The target is a glycerophosphodiester phosphodiesterase from Flavobacteriaceae.

Target sequence: MNIKKTILIACLTMSSIAFAQSNTPIKIGHRGAMGHIAENTVESVQKALDMGCDAIEIDIYRVKDGSLMVFHDETLERTSNGKGKIENYTKEELKQLFVDGQYQIPTLEEVINTINKQVVLNIELKGANTAEATAKVIETFKAKGWTDSNFIISSFKWNELEIMRQNNSNIDIAVLTSKDPADAIDFAHKVKAVAINPHFKKLNKENVSKIKQANLKIYPWTVNEIEDIQRMKSLQVDGIITNFLERL

Starting minibinder sequence: MKKVRINLKGFEKYQDLITLFGRLIEVNKKEGTAIFEMSEENLKEFKKEIEELGDEDLKFEVIE

Co-folded model of the target and the binder:
């Protein structure tokens, strides 16, 4: 084979590899690795890291003393030995509780330190009035060598995403929605988002095409079953949020 | 506010979606149920979403 054929074969091989890699969705650990270790704990986050994830998603609330605590539900009962609304407690009070009988409720800072820039942290603004406080925490870590690229901010509370953009012009934003995700495109552009995070059952070829034409990435949640994962891959989504990283 | 009982297996399957419509106020592992509190507006939208899903594993009833 002459040198031109060898170069062409190598280019086709590199294109095939790059195309396959660009069509392989990034692996996003839901609340850490919640299929394996209790959700929204530093131990679950560490498990997701050990499993070779590309990003980790967590949920935050701003609690009574202004601390950002990592937790999913508005109330404490499902995953902890606490009772009532998490927002009615201080960090000190919440640190006395146990998740799944053995873990603590983390602060946002503890999760950021555990990840230590190894992967992107997707911070879902779950509670009220979280955006400004999150921006301030991120600025304190930027003073320590983190960058905006270490984070992506997501929420179903679109007003919180507007506030986040007002506080940080550069950070990545992903718009969460449970409706037709094509309807989120205009808002995503308004806040200069990089992604839409839809419910996986709301995706089809038509709305995926619209979102990609708008230059937005697609990170569906929460995709756990093998057949649903295969369907998301066939739609060429950019990442998959899952409880079970090993299935991706 | 209305109370909605949801089967626990169905809730766990669609947890992130269901929690958009209401607040979880009770889990009964023995009965295999979860109880949510929803506004009348959110309950209307929840019913529409569950119908659109069409998954027989997810069942609910309005109890107040």
């Amino acid at each position: 084979m002459n040198i031109k054929k060898t170069i062409l074969i190598a280019c086709l091989t590199m294109s095939s590899i790059a195309f396959a890699q660009s069509n392989t969705p990034i692996k996003i650990g839901h609340r850490g690795a919640m299929g394996h270790i209790a959700e929204n704990t530093v131990e679950s986050v560490q498990k997701a890291l050990d499993m070779g994830c590309d990003a980790i998603e967590i949920d935050i609330y701003r609690v009574k003393d202004g601390s950002l605590m990592v937790f999913h539900d508005e109330t404490l009962e499902r995953t902890s030995n606490g009772k009532g609304k998490i927002e009615n407690y201080t960090k000190e009070e919440l640190k006395q509780l146990f998740v799944d009988g053995q873990y603590q409720i983390p602060t946002l800072e503890e999760v950021i330190n555990t990840i230590n820039k190894q992967v992107v942290l997707n911070i879902e603004l779950k509670g009220a009035n979280t955006a400004e406080a999150t921006a301030k925490v991120i600025e304190t870590f930027k003073a320590k060598g983190w960058t905006d690229s270490n984070f992506i901010i997501s929420s179903f509370k679109w007003n919180e995403l507007e506030i986040m953009r007002q506080n940080n012009s550069n950070i990545d934003i992903a718009v969460l929605t449970s409706k037709d995700p094509a309807d989120a495109i205009d808002f995503a552009h308004k806040v200069k988002a990089v992604a839409i995070n839809p419910h996986f059952k709301k995706l089809n070829k038509e709305n995926v095409s619209k979102i990609k034409q708008a230059n937005l990435k697609i990170y569906p949640w929460t995709v756990n079953e093998i057949e649903d994962i295969q369907r998301m891959k066939s739609l060429q989504v950019d990442g998959i949020i899952t409880n079970f990283l090993e299935r991706l | 506010m209305k109370k909605v009982r949801i089967n626990l297996k169905g809730f766990e399957k669609y947890q992130d979606l269901i929690t958009l419509f209401g607040r979880l106020i009770e889990v009964n592992k023995k009965e295999g149920t979860a109880i949510f509190e929803m506004s009348e507006e959110n309950l209307k939208e929840f019913k529409k979403e569950i119908e659109e899903l069409g998954d027989e594993d997810l069942k609910f009833e309005v109890i107040e």

Every structure here, and every gain, loss or tie in binding, is a computational estimate rather than a measurement.

## Candidate 1: positions 15 and 23

As a variant of the starting design, our first incumbent, the binder with glutamine 15 to lysine and arginine 23 to tyrosine is predicted to be a far weaker binder. Gln15, in the first helix, hydrogen bonds to the target's Arg31, whereas lysine puts a positive charge beside both Arg31 and Arg78. On the second strand, Arg23 lies across the target's Glu74, Thr75 and Lys85, and tyrosine keeps only Thr75. Repulsion and lost packing could both contribute, and neither change is kept.

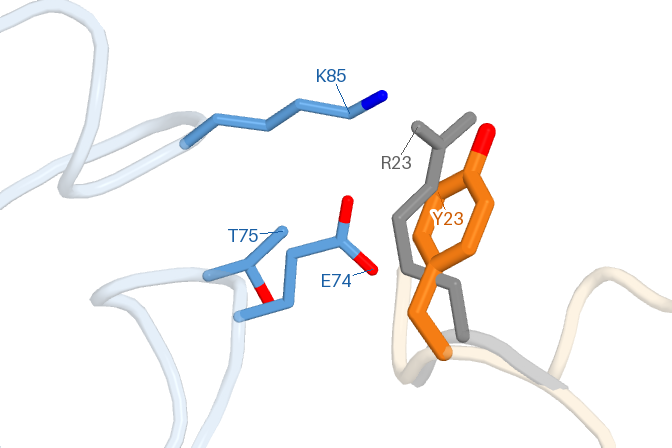
Arginine 23 to tyrosine near the target's Glu74, Thr75 and Lys85, with the old side chain gray, the new one orange and target residues blue. Here and below, any dashes link polar atoms that lie close in one sampled model; some don't hold up in repeat predictions, and the text doesn't count them.

## Candidate 2: position 11

Relative to the incumbent, phenylalanine 11 to tyrosine seems to disfavor complex formation in the model. This first-helix ring still rests against the target's Arg78, and the added hydroxyl hydrogen bonds to Asp73. Further along, though, the binder's Asp16 loses its hydrogen bond to the target's Thr222, and Thr19 comes away from the target's His72. The new bond may be bought by unseating the helix, so Phe11 stays.

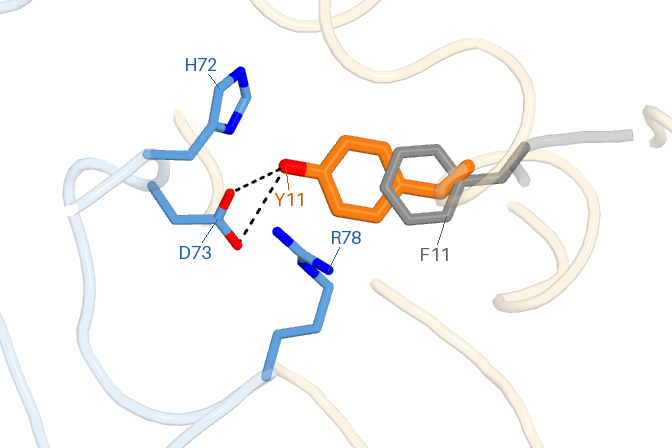
Phenylalanine 11 to tyrosine, with the target's His72, Asp73 and Arg78.

## Candidate 3: positions 16 and 19

The variant with aspartate 16 to glycine and threonine 19 to leucine probably binds much worse, by prediction. It cannot be placed reliably on the target, so we have only the old contacts to go on. Asp16 hydrogen bonds to the target's His30, His72 and Thr222, forms a salt bridge with Arg31 and leans on Trp221, while Thr19 sits against His72. Glycine can replace none of that side-chain chemistry and tends to destabilize helices, though leucine may share the blame. Both changes are dropped.

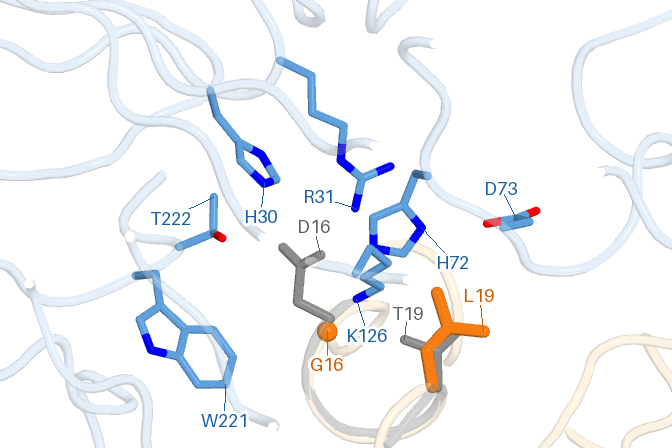
Aspartate 16 to glycine and threonine 19 to leucine, laid onto the earlier pose among the target's His30, Arg31, His72, Trp221 and Thr222.

## Candidate 4: position 14

Judged against the incumbent, tyrosine 14 to phenylalanine confers diminished predicted binding. Tyr14, on the first helix, touches the target's His199 and Lys201 and hydrogen bonds to the lysine. Phenylalanine stays against Lys201 but loses both that bond and the His199 contact. Since only the hydroxyl is removed, I infer that it earns its place, and we keep the tyrosine.

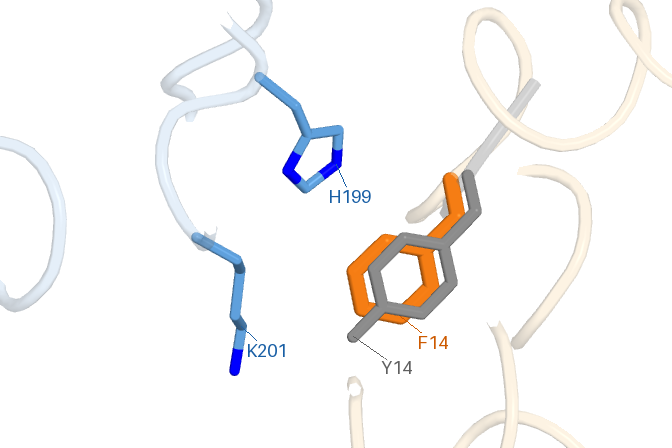
Tyrosine 14 to phenylalanine beside the target's His199 and Lys201.

## Candidate 5: positions 16 and 52

With aspartate 16 to arginine and glutamate 52 to arginine, the bond with the target is expected to be far weaker than in the incumbent. No trustworthy arrangement of the complex emerges. Both changes reverse the charge of a salt-bridge partner: Asp16 pairs with the target's Arg31, and Glu52, on the second helix, with the target's Lys202. Either reversal could be damaging, and both are discarded.

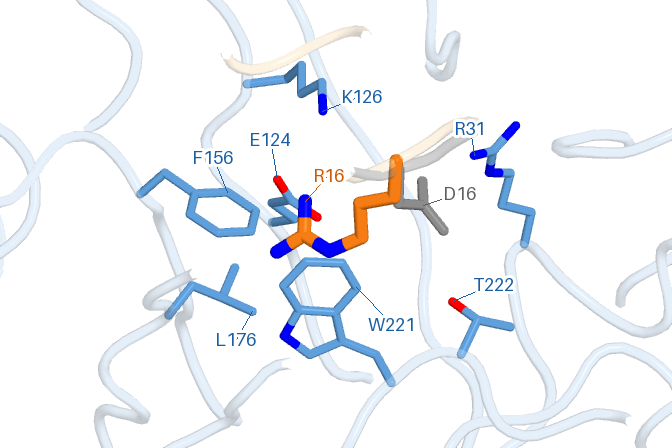
Aspartate 16 to arginine, laid onto the earlier pose near the target's Arg31, Glu124, Lys126, Trp221 and Thr222.

## Candidate 6: position 23

As a variant of the incumbent, arginine 23 to methionine is a stronger binder in the prediction. Methionine covers the same target residues, Glu74, Thr75 and Lys85, without holding a positive charge next to the lysine. Its long, flexible side chain apparently preserves the useful packing while relieving the repulsion. The binder's Tyr14 slips off the target's His199, so that contact looks dispensable. This candidate becomes the incumbent.

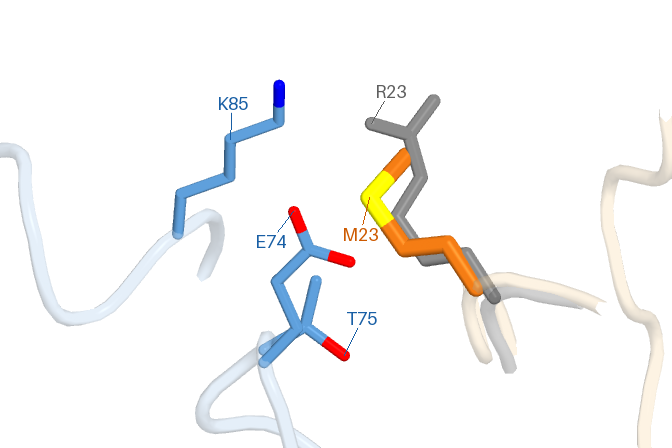
Arginine 23 to methionine against the target's Glu74, Thr75 and Lys85.

## Candidate 7: positions 11 and 20

Relative to the incumbent, phenylalanine 11 to isoleucine with leucine 20 to phenylalanine seems to strongly disfavor the modelled complex. The binder's position becomes too uncertain to read new contacts. Previously, Phe11 lay against the target's Arg78 and Leu20 against its Phe156. Isoleucine gives up a flat face suited to arginine, and a ring at 20 may be too bulky, but we cannot separate these possibilities. Neither change survives.

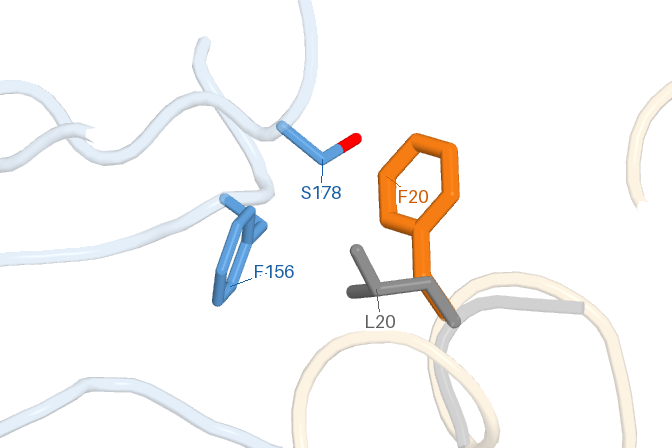
Leucine 20 to phenylalanine, with the target's Phe156 and Ser178.

## Candidate 8: positions 27 and 52

The variant with valine 27 to threonine and glutamate 52 to arginine is predicted to bind far worse. Val27, on the second strand, touches the target's Arg78, and the more polar threonine fails to hold that contact. Arg52 still reaches the target's Lys202, but a salt bridge has become a meeting of positive charges. Both losses are plausible causes, and the incumbent stands.

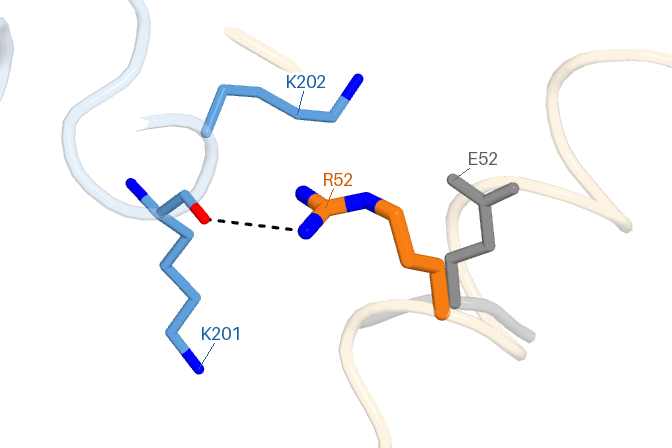
Glutamate 52 to arginine near the target's Lys201 and Lys202.

## Candidate 9: positions 14 and 55

Judged against the incumbent, tyrosine 14 to tryptophan with aspartate 55 to lysine confers poorer computed binding. Tryptophan finds the target's Phe200 but gives up the hydrogen bond to Lys201, as phenylalanine did. The loop residue Asp55 has no lasting contact, whereas lysine there brings positive charge near that same Lys201. The result fits a preference for Tyr14 without isolating it, and both changes are set aside.

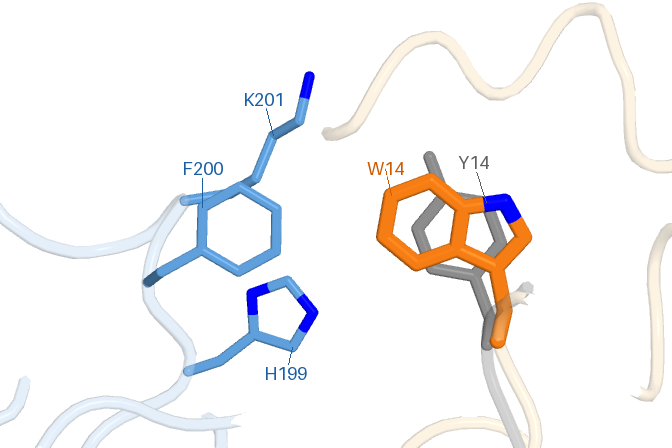
Tyrosine 14 to tryptophan, with the target's His199, Phe200 and Lys201.

## Candidate 10: positions 15 and 60

With glutamine 15 to aspartate and phenylalanine 60 to tyrosine, the predicted bond with the target is stronger than in the incumbent. Where glutamine hydrogen bonds to the target's Arg31, aspartate forms salt bridges with both Arg31 and Arg78. That seems to outweigh having the target's Glu39 nearby, and its Asp59 and Glu124 now close to the binder's Asp16. Position 60, on the fourth strand, makes no persistent target contact with either ring. Asp15 is therefore the likelier cause, though it is not tested alone. Both changes pass into the new incumbent.

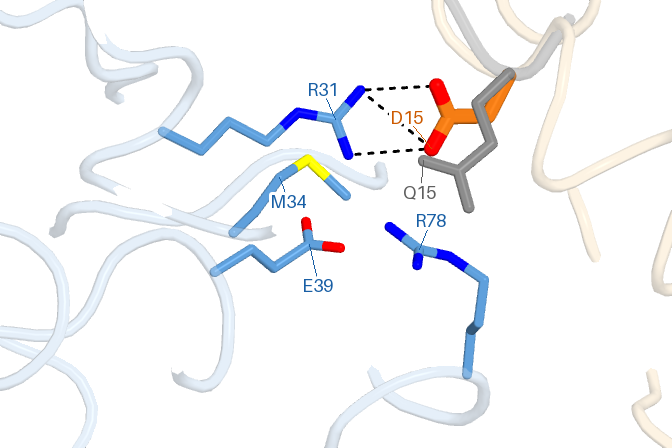
Glutamine 15 to aspartate among the target's Arg31, Met34, Glu39 and Arg78.

## Candidate 11: positions 29 and 42

As a variant of the incumbent, the design with lysine 29 to arginine and asparagine 42 to lysine is predicted to be about equally effective. Lys29, in a loop, only grazes the target's Arg78, while arginine hydrogen bonds to its backbone. Position 42, on the second helix, stays out of the interface. The added bond brings no evident net benefit, and neither change is adopted.

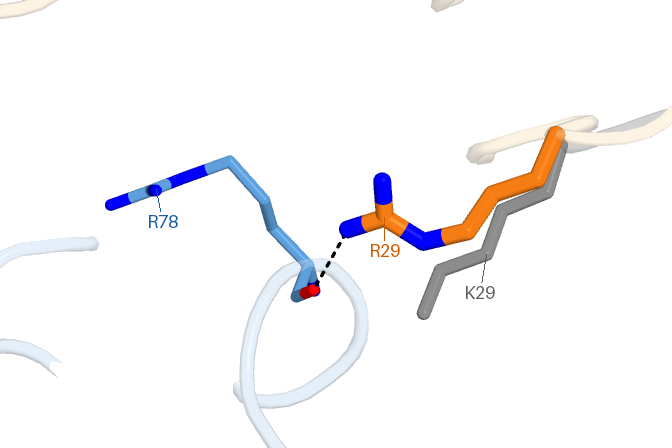
Lysine 29 to arginine beside the target's Arg78.

## Candidate 12: positions 15 and 29

Relative to the incumbent, aspartate 15 to glutamine with lysine 29 to valine seems, computationally, to disfavor complex formation. Restoring glutamine trades the salt bridges with the target's Arg31 and Arg78 for a hydrogen bond to Arg31. Valine loses only a glancing contact with Arg78. Binding is predicted to fall with Tyr60 still present, which strengthens the case for Asp15, although valine may contribute. We retain Asp15 and Lys29.

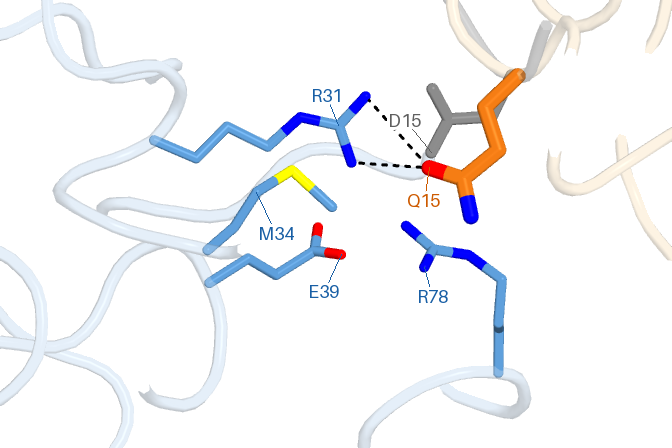
Aspartate 15 to glutamine, with the target's Arg31, Met34, Glu39 and Arg78.

## Candidate 13: positions 16 and 45

The variant with aspartate 16 to phenylalanine and glutamate 45 to methionine probably binds far worse, going by the prediction. The model finds no convincing way to dock it. Glu45, on the second helix, merely brushes the target's Lys179, so suspicion falls mainly on position 16. A large nonpolar ring cannot take over the carboxylate's bonds to the target's His30, Arg31, His72 and Thr222. Neither change is carried forward.

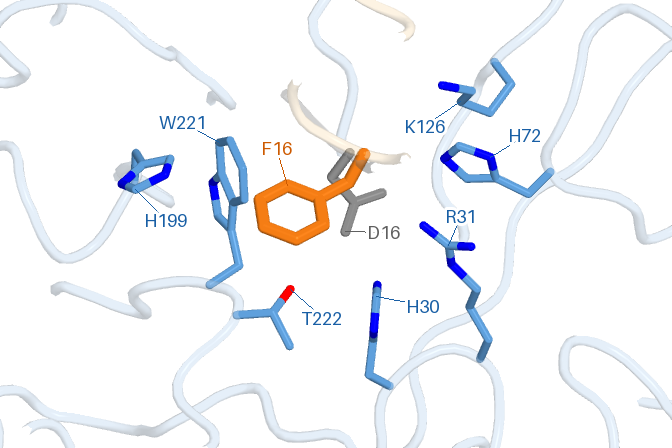
Aspartate 16 to phenylalanine among the target's His30, Arg31, His72, Trp221 and Thr222.

## Candidate 14: positions 24 and 29

Judged against the incumbent, leucine 24 to valine with lysine 29 to arginine confers essentially no change in predicted binding. Valine keeps the second strand's backbone hydrogen bond to the target's Thr75 but no longer reaches Arg78, and the binder's Asp15 loses its bridge to that arginine. Arg29 again bonds to the target's Arg78 backbone. Either these differences offset one another or each matters little, and the incumbent remains.

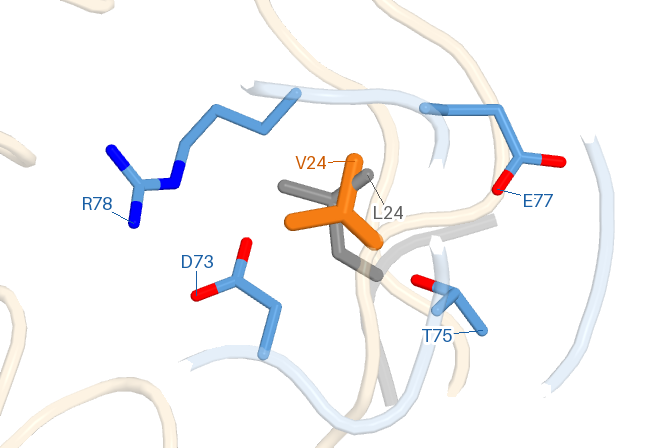
Leucine 24 to valine near the target's Asp73, Thr75, Glu77 and Arg78.

## Candidate 15: position 16

In the aspartate 16 to leucine variant, the modelled bond with the target is much weaker than in the incumbent. Leucine nestles against the target's Phe156 and Trp221 and removes the repulsion from Asp59 and Glu124, but forfeits the bonds to His30, Arg31, His72 and Thr222. Here position 16 changes alone, and similar size with hydrophobic packing is evidently no substitute for the polar network. That fits every earlier replacement at this position, and Asp16 stays.

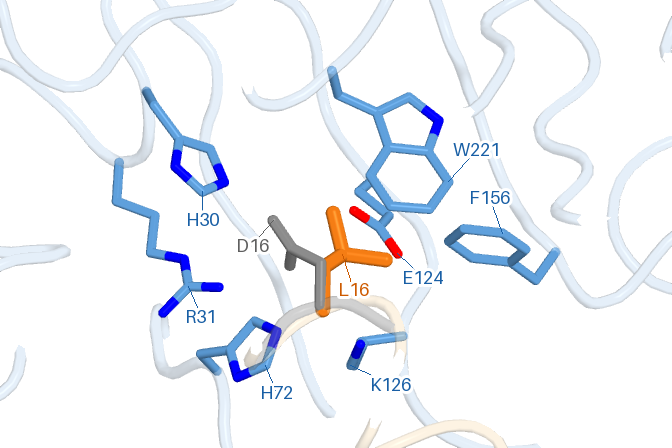
Aspartate 16 to leucine, with the target's His30, Arg31, His72, Phe156 and Trp221.

## Candidate 16: position 23

As a variant of the incumbent, methionine 23 to glutamine is expected to be a weaker binder. Glutamine hydrogen bonds to the target's Glu74 but lets go of Thr75 and Lys85. The neighboring Leu24 loses its backbone bond to the target's Thr75 and its contact with Arg78, and the binder's Thr19 leaves the target's His72. Being uncharged is apparently not enough, and methionine's broader packing may help seat the strand. Met23 is kept.

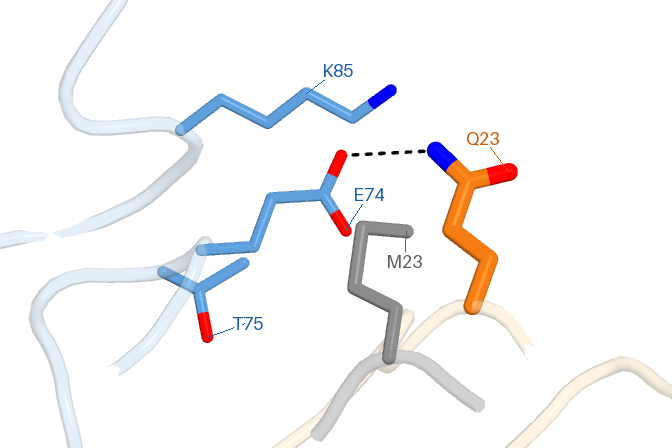
Methionine 23 to glutamine beside the target's Glu74, Thr75 and Lys85.

## Candidate 17: positions 15 and 27

Relative to the incumbent, aspartate 15 to histidine with valine 27 to aspartate appears to disfavor the predicted complex. Histidine hydrogen bonds to the target's Arg31, Asp73 and Arg78 and touches His72, but the salt bridges are gone. Asp27, despite its complementary charge, only skims the Arg78 that valine rests against. The richer contacts at 15, and a new bridge from the binder's Asp55 to the target's Lys201, apparently do not compensate. Both changes are dropped.

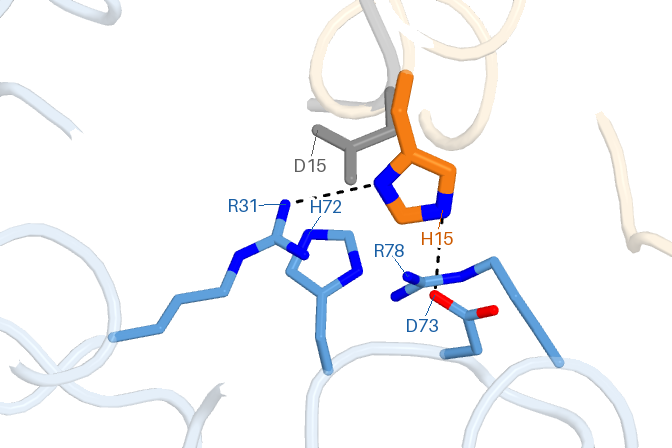
Aspartate 15 to histidine among the target's Arg31, His72, Asp73 and Arg78.

## Candidate 18: position 50

The isoleucine 50 to valine variant probably binds about equally, according to the prediction. Neither side chain at this second-helix position engages the target consistently. The binder's Glu52 loses its salt bridge to the target's Lys202 at no clear cost, suggesting that losing this pairing is easier to tolerate than reversing its charge. The incumbent is unchanged.

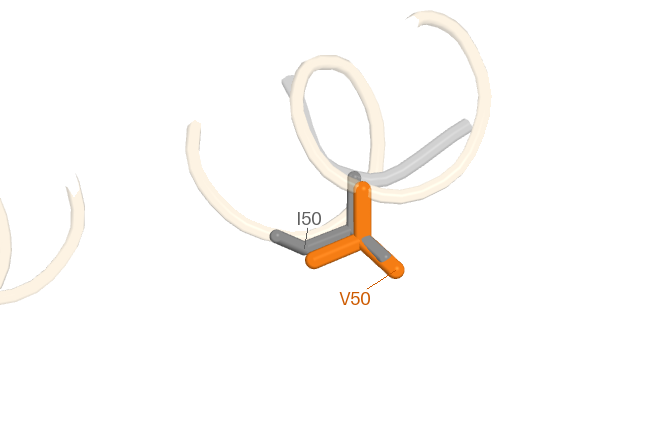
Isoleucine 50 to valine, with no target residue close enough to be drawn.

## What the target wants

The best design is candidate 10, which carries glutamine 15 to aspartate, arginine 23 to methionine and phenylalanine 60 to tyrosine. Its interface is modelled with confidence, and it is predicted to bind far better than the start.

Final sequence: MKKVRINLKGFEKYDDLITLFGMLIEVNKKEGTAIFEMSEENLKEFKKEIEELGDEDLKYEVIE

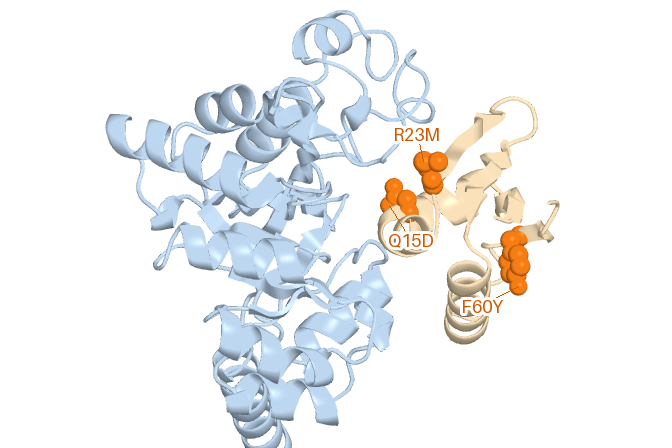
The final complex, with the target pale blue, the binder pale orange and the side chains that differ from the start as orange spheres.

The predictions favor adjacent aspartates on the binder's first helix. Asp16 is the anchor, engaging the target's His30, Arg31, His72 and Thr222, and every variant that replaces it fares far worse. Asp15 appears to suit the target's Arg31 and Arg78 better than glutamine, histidine or lysine, though each comparison includes a second change.

Around these, the models favor Phe11 against the target's Arg78 and Tyr14 with its hydroxyl available to Lys201. The binder's Leu17, Thr19 and Leu20 supply packing against the target's His199 and Trp221, His72, and Phe156, respectively, though none is tested alone. On the second strand, the preference is for a flexible, nonpolar Met23 across the target's Glu74, Thr75 and Lys85, with the backbone at 24 bonded to Thr75 and, less certainly, Val27 against Arg78. On the second helix, Glu49 and Glu52 complement the target's Lys202.

The predictions argue against positive charge at binder positions 15, 16 and 23, and probably at 52 and 55, all of which face basic target residues. They also caution against adding a hydrogen bond at the expense of existing contacts, as Tyr11 and Gln23 do.